Mutating a nanobody against a Pseudorhodobacter DUF6455 protein

The target, a DUF6455 domain-containing protein from Pseudorhodobacter: MTNTAPCPTTTKLLSELTEKLGLPLPEMVGRGLIPAKVAAQMEQNCSACPNPAKCQSYLAAQSGKLDAPPHFCVNTRLLTFLSKTLPKAP

The starting nanobody, numbered sequentially along its chain: EVQLQESGGGLVQAGGSLRLSCAASGSISDSDLLGWYRQAPGKQREVVAVILFDDFRAYVDSVKGRFTISRDNAKNTVYLQMNSLKPEDTAVYYCNVGSTTVYPYEEWGKGTLVTVSS

Predicted starting complex, target first:
Amino acid sequence: MTNTAPCPTTTKLLSELTEKLGLPLPEMVGRGLIPAKVAAQMEQNCSACPNPAKCQSYLAAQSGKLDAPPHFCVNTRLLTFLSKTLPKAP
Amino acid sequence: EVQLQESGGGLVQAGGSLRLSCAASGSISDSDLLGWYRQAPGKQREVVAVILFDDFRAYVDSVKGRFTISRDNAKNTVYLQMNSLKPEDTAVYYCNVGSTTVYPYEEWGKGTLVTVSS
Repeated sequence: MTNTAPCPTTTKLLSELTEKLGLPLPEMVGRGLIPAKVAAQMEQNCSACPNPAKCQSYLAAQSGKLDAPPHFCVNTRLLTFLSKTLPKAP
Repeated sequence: EVQLQESGGGLVQAGGSLRLSCAASGSISDSDLLGWYRQAPGKQREVVAVILFDDFRAYVDSVKGRFTISRDNAKNTVYLQMNSLKPEDTAVYYCNVGSTTVYPYEEWGKGTLVTVSS
């Protein structure tokens, strides 16, 4: 492993996934719809994700909005709930 | 292993109130997602309300303003206060607990029937 910090690829993947779900995290936190603590939990989960390459390939194959997170996502429980209970961005 | 037991269901007239309880057999972490789901006859199970970190609560639009989820950590119990009940709230209500970390753990209760008559 190098001394340089790895690129924050999982943060980019989480941002892309939540954008496709209509739940852009910086916006949702800024509007008080998702507490920062919940967003931080999702970022922490992604940093420990065993399947970032699978997530990247999945998102690259998606051309539009998603109705639900993929089942393999470590945040699937949280994102499924949030997508069903919060107003989604157009 | 956590086991969940719901109680408080029953028959109630429209406009009435019920309080559901869900007792857990073991400790529940504040990072566990606790929730109530319901399944009406012939329909898929849907989320009703969840609570996380004791202070983040969210509800499906159809129950906002009428239902309140809460938890009592000392009793390992989660509650659903249901006010202004409507016939469309008729369903079997299920308690659910699951981890929000990378270790996916989830348990469901057996359900409690709520019938709202017009």

All structures and changes in binding are computed predictions, unconfirmed by measurement.

What happens with leucine in place of the nanobody's Phe56 (CDR2), which rests against target Pro35, Val38 and Leu82, and histidine in place of Tyr105 (CDR3), whose backbone hydrogen-bonds to target Arg77? The design is inferior to the start by the score. Leu56 keeps only Pro35 and His105 has no steady partner; either loss could be responsible.

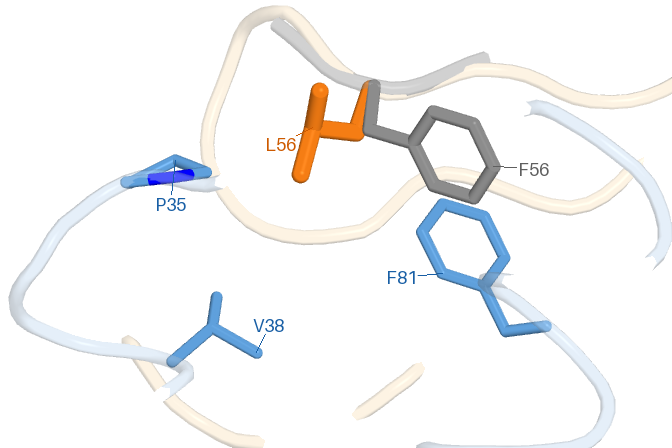
Leucine in place of Phe56 near target Pro35, Val38 and Phe81, with the old side chain gray, the new one orange and target residues blue. Here and below, any dashes link polar atoms that lie close in one sampled model; the text follows the consensus of the predictions, so the two can differ.

The next round puts tryptophan in place of Val50 (CDR2), isoleucine in place of Thr100 and alanine in place of Val102 (both CDR3). The originals touch target Phe81, Asn45/Leu78 and Asn45/Ala48/Val74, respectively. How does it fare? It is superior by the score and becomes the current lead. Trp50 adds target Leu82 and Thr85, Ile100 adds Gln41, and Ala102 gives up Ala48 but forms a backbone hydrogen bond to Asn45. Any of these might help.

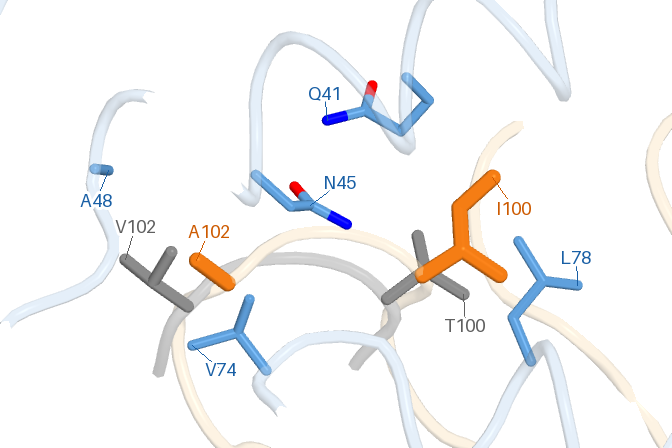
Isoleucine at 100 and alanine at 102, with target Gln41, Asn45 and Leu78.

What about valine in place of Trp50, which covers target Phe81, Leu82 and Thr85, with isoleucine in place of Leu52 (CDR2), which grazes target Val38? Far superior by the score, this becomes the current lead. Val50 retains only Phe81, while Ile52 lightly touches Val38, Leu78 and Leu82. Tryptophan is evidently dispensable, and isoleucine may fit this nonpolar patch better.

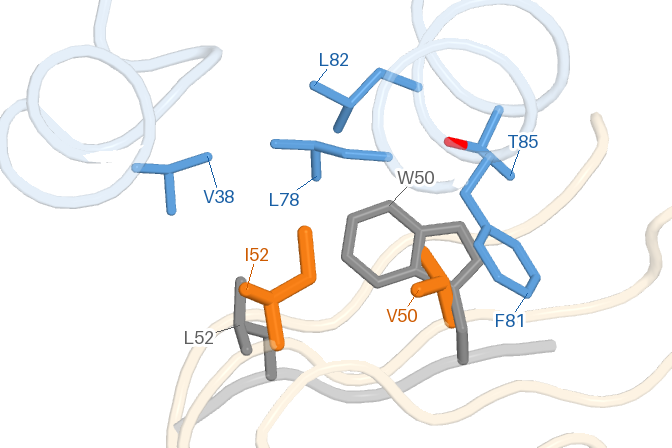
Valine at 50 and isoleucine at 52, with target Val38, Leu78 and Phe81.

Ala58 (CDR2) lies against target Thr85, and Thr101 (CDR3) brushes target Gln41, Asn45 and Val74. What follows from lysine in place of Ala58 and glycine in place of Thr101? The score rates the pair far inferior. Lys58 reaches target Leu86 and Gly101 keeps the same faint contacts, but the nanobody's Asp55 loses its salt bridge to target Lys37.

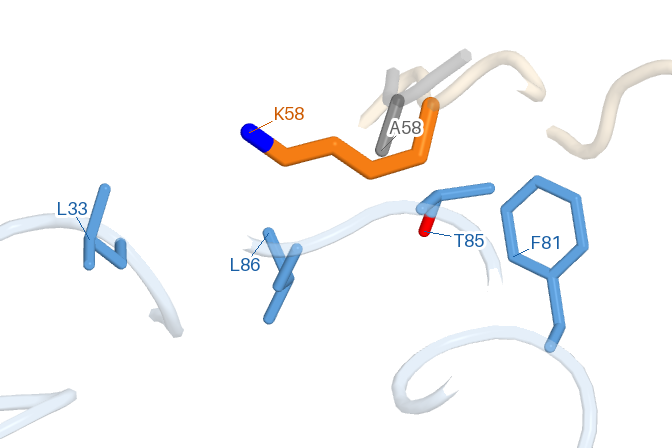
Lysine at 58, with target Phe81, Thr85 and Leu86.

And lysine in place of Ala58 alone, beside target Thr85? This too is far inferior by the score. Lys58 meets target Phe81 and Leu86, and the salt bridge again disappears. A long, charged side chain probably suits these nonpolar neighbors poorly.

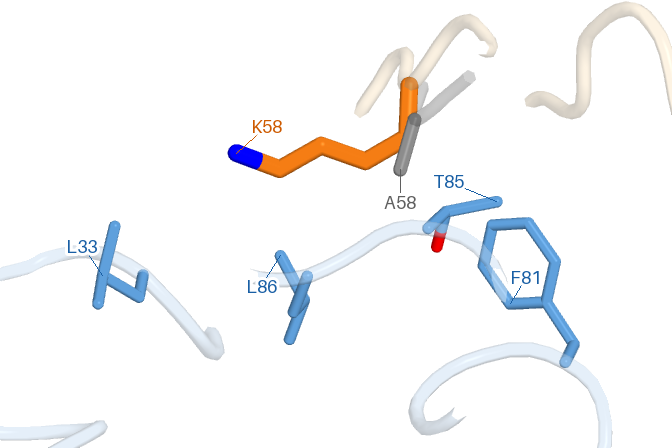
Lysine at 58 as a single mutation, near target Phe81 and Leu86.

Suppose lysine in place of Ala58 comes with isoleucine in place of Phe56, which now touches target Leu33 and Pro35. What then? By the score, the result is far inferior to the current lead. Ile56 contacts target Pro35 and Lys37, and Lys58 stays on Thr85. The lysine alone could account for the drop.

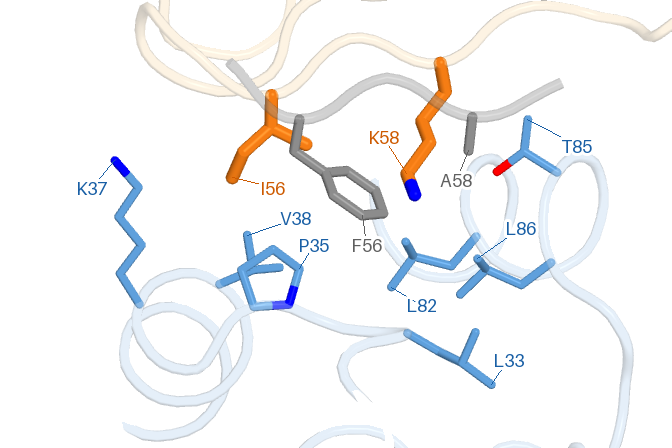
Isoleucine at 56 and lysine at 58, with target Pro35, Lys37 and Thr85.

How does isoleucine in place of Phe56, next to target Leu33 and Pro35, do by itself? It is far inferior by the score. Ile56 touches target Pro35 and Val38, while the nanobody's Phe53 loses Val38. Since the leucine design also falls short, a broad aromatic ring seems preferable here.

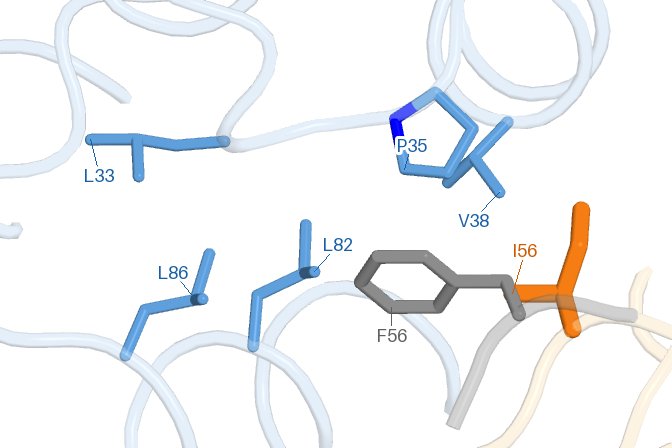
Isoleucine at 56, with target Leu33, Pro35 and Val38.

Asp55 (CDR2) pairs with target Lys37, while Ile100 contacts target Gln41, Asn45 and Leu78. What comes of phenylalanine in place of Asp55 and lysine in place of Ile100? The design proves far inferior by the score. The nanobody shifts on the target, Phe55 leans on Pro35 and Lys37, and Lys100 finds no lasting contact. Losing either the charge pair or the nonpolar packing could explain it.

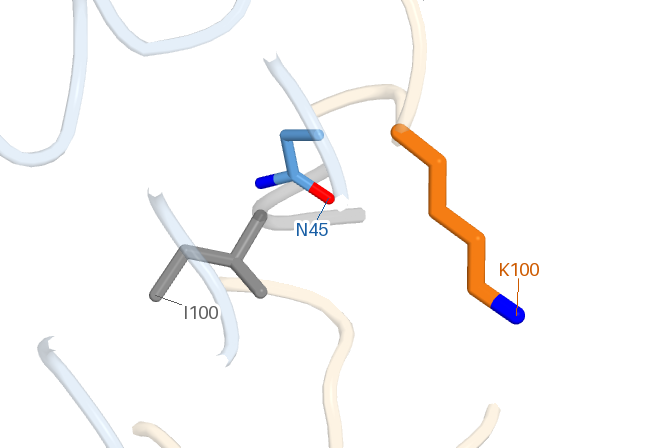
Lysine at 100, with target Asn45.

Another round has isoleucine in place of Gly35 (CDR1), which skims target Phe81, and methionine in place of Asp55, the partner of target Lys37. Where does it rank? It is far inferior by the score. Ile35 presses on Phe81, Met55 cannot form the salt bridge, and the nanobody's Leu33 loses target Arg77 and Leu78. Crowding in CDR1 may contribute.

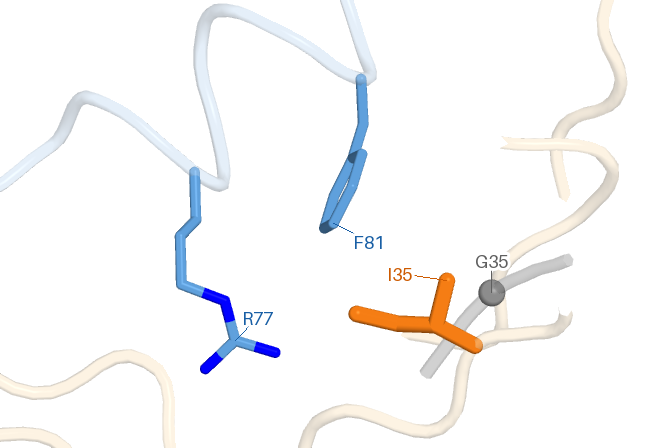
Isoleucine at 35, with target Arg77 and Phe81.

What does glutamate in place of Ser99 (CDR3), whose backbone hydrogen-bonds to target Arg77, do? The score marks it inferior. Glu99 hardly reaches Arg77, so the backbone bond appears to be lost with no salt bridge in return.

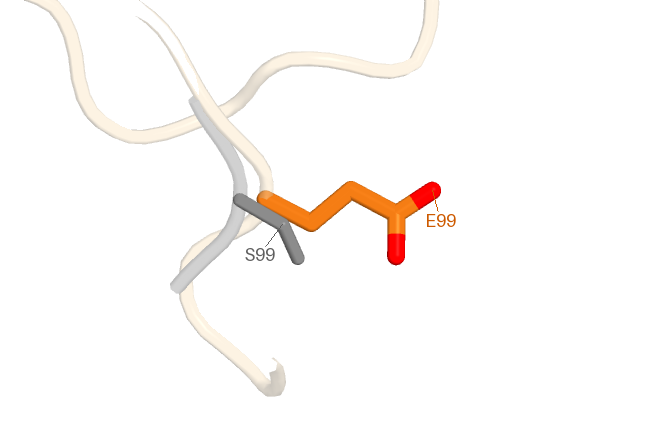
Glutamate at 99, with no target residue close enough to draw.

Ile52 lightly touches target Val38, Leu78 and Leu82. What is the effect of threonine in place of Ile52? This mutation is far inferior by the score. Thr52 only grazes Val38, and the Asp55 salt bridge vanishes. A smaller, more polar residue likely fills this nonpolar space less well.

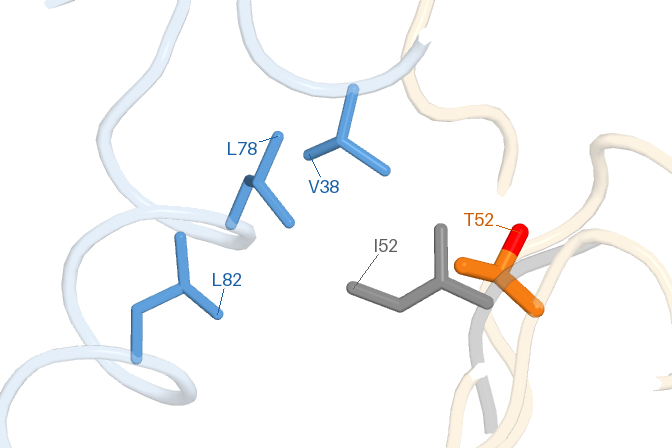
Threonine at 52, with target Val38, Leu78 and Leu82.

Ile100 sits against target Gln41 and Leu78, and both it and Ala102 bond to target Asn45 through their backbones. How about threonine in place of Ile100 and glycine in place of Ala102? By the score, the pair is far inferior. Thr100 loses Gln41, and Gly102 loses its hydrogen bond. Reduced packing, a floppier loop or both may be the cause.

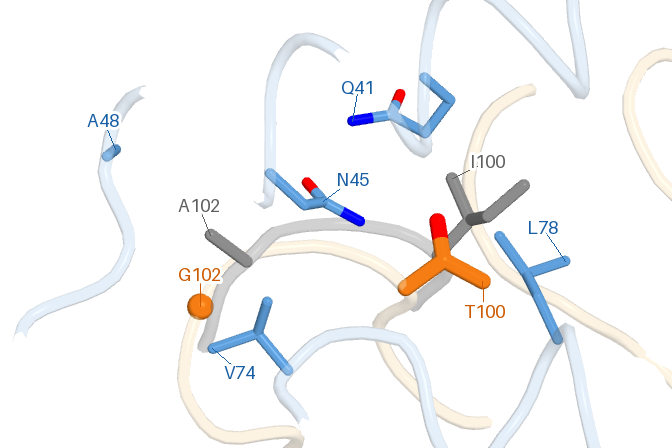
Threonine at 100 and glycine at 102, with target Gln41, Asn45 and Leu78.

In CDR3, Asn96 hydrogen-bonds to target Arg77, and Tyr103 to the backbone of target Ala48. What if there is arginine in place of each? The outcome is far inferior by the score. Arg96 brings a positive charge close to Arg77, plausibly repelling it, and Arg103 holds no stable contact.

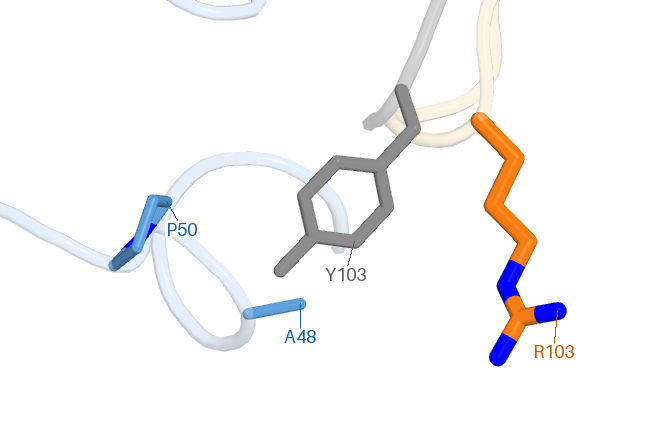
Arginine at 103, with target Ala48 and Pro50.

How does aspartate in place of Leu34 (CDR1), a residue in only faint contact with target Arg77, compare? It is superior by the score and becomes the current lead. Asp34 merely brushes target Arg77 and Phe81, so contacts do not explain the gain, though a negative charge near the arginine might help.

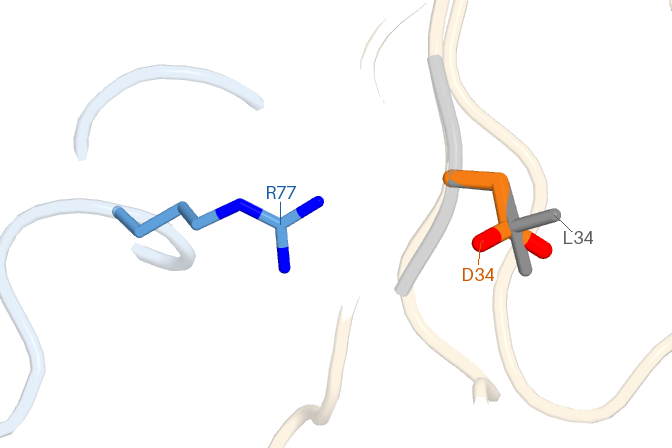
Aspartate at 34, with target Arg77.

Consider glutamate in place of Asp55, which pairs with target Lys37, plus arginine in place of Val97 and valine in place of Gly98, two CDR3 residues skirting target Arg77. What results? The score places it far inferior to the current lead. Glu55 preserves the salt bridge, Arg97 has no steady partner, and Val98 presses on Arg77. Backbone bonds from the nanobody's Leu33, Ser99 and Ala102 disappear, suggesting disturbed loops.

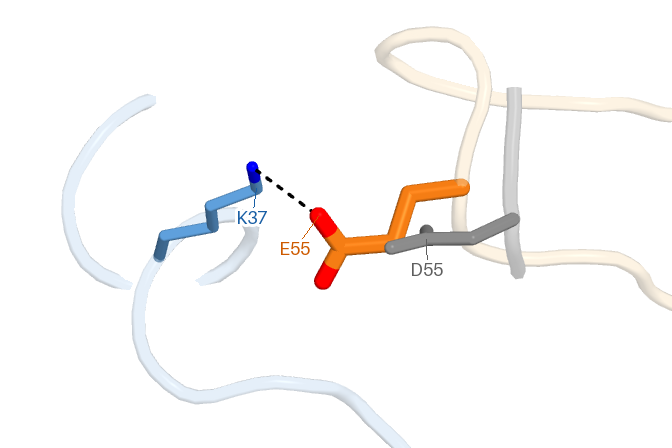
Glutamate at 55, with target Lys37.

What of tyrosine in place of Asp55, opposite target Lys37, and aspartate in place of Gly98, at the edge of target Arg77? The combination is far inferior by the score. Asp98 gains a salt bridge to Arg77, but Tyr55 trades its own for contact with target Pro35. As in the Val98 design, the nanobody's Leu33 loses its bond to Arg77, so position 98 may have little room.

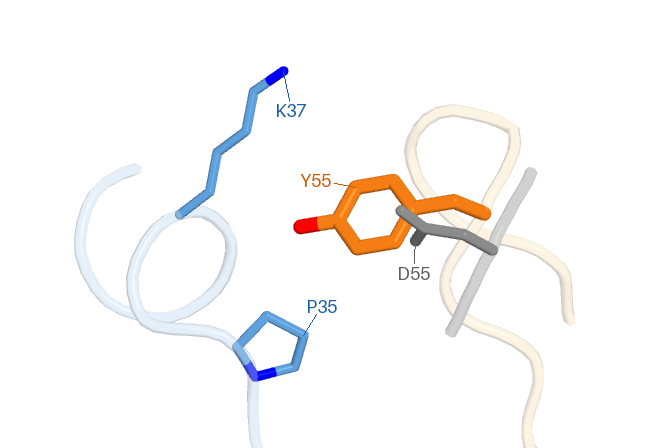
Tyrosine at 55, with target Pro35 and Lys37.

Phe53 and Tyr59 (CDR2) respectively rest on target Lys37/Val38 and graze target Thr85, while Ala102 meets target Asn45. How does a round fare with glutamine in place of both aromatics and leucine in place of Ala102? It is inferior by the score. Leu102 adds target Ala48 and Val74, and Gln59 changes little, but Gln53 loses Val38, a possible cause.

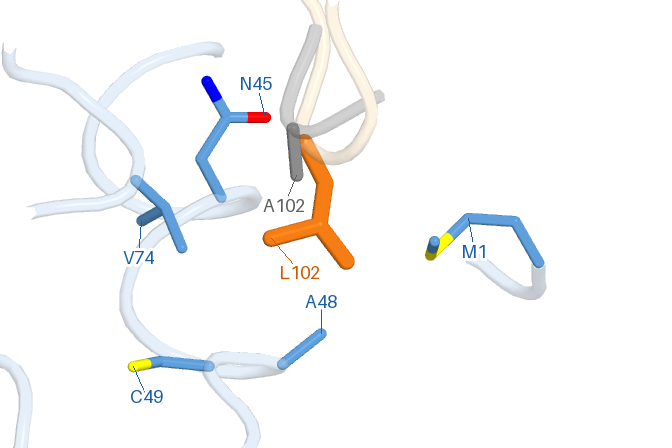
Leucine at 102, with target Asn45, Ala48 and Val74.

The best design overall carries Asp34, Ile52, Ile100 and Ala102. It is far superior to the start by the score, with a confidently predicted interface.

Its sequence is: EVQLQESGGGLVQAGGSLRLSCAASGSISDSDLDGWYRQAPGKQREVVAVIIFDDFRAYVDSVKGRFTISRDNAKNTVYLQMNSLKPEDTAVYYCNVGSITAYPYEEWGKGTLVTVSS

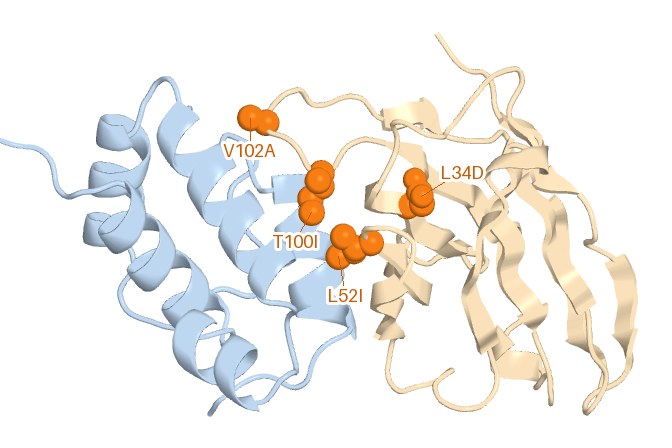
The whole final complex, with the target pale blue, the nanobody pale orange and side chains that differ from the start as orange spheres.

The predictions favor a binder that surrounds target Arg77 with backbone bonds from Leu33 and Ser99, a hydrogen bond from Asn96 and a salt bridge from Glu106, with Asp34 nearby. Target Phe81 takes nonpolar packing from the nanobody's Leu33, Tyr37, Val47 and Val50. Around target Pro35, Lys37 and Val38, the favored CDR2 has isoleucine at 52, aromatic rings at 53 and 56, and aspartate at 55. In CDR3, nonpolar Ile100 covers target Gln41 and Leu78 and joins small Ala102 in backbone bonding to Asn45.

The predictions disfavor threonine at 52, isoleucine at 56, lysine at 58 and glutamate at 99, each tried alone. Combined mutations suggest, less firmly, keeping glycines 35 and 98 and avoiding positive charge near target Arg77.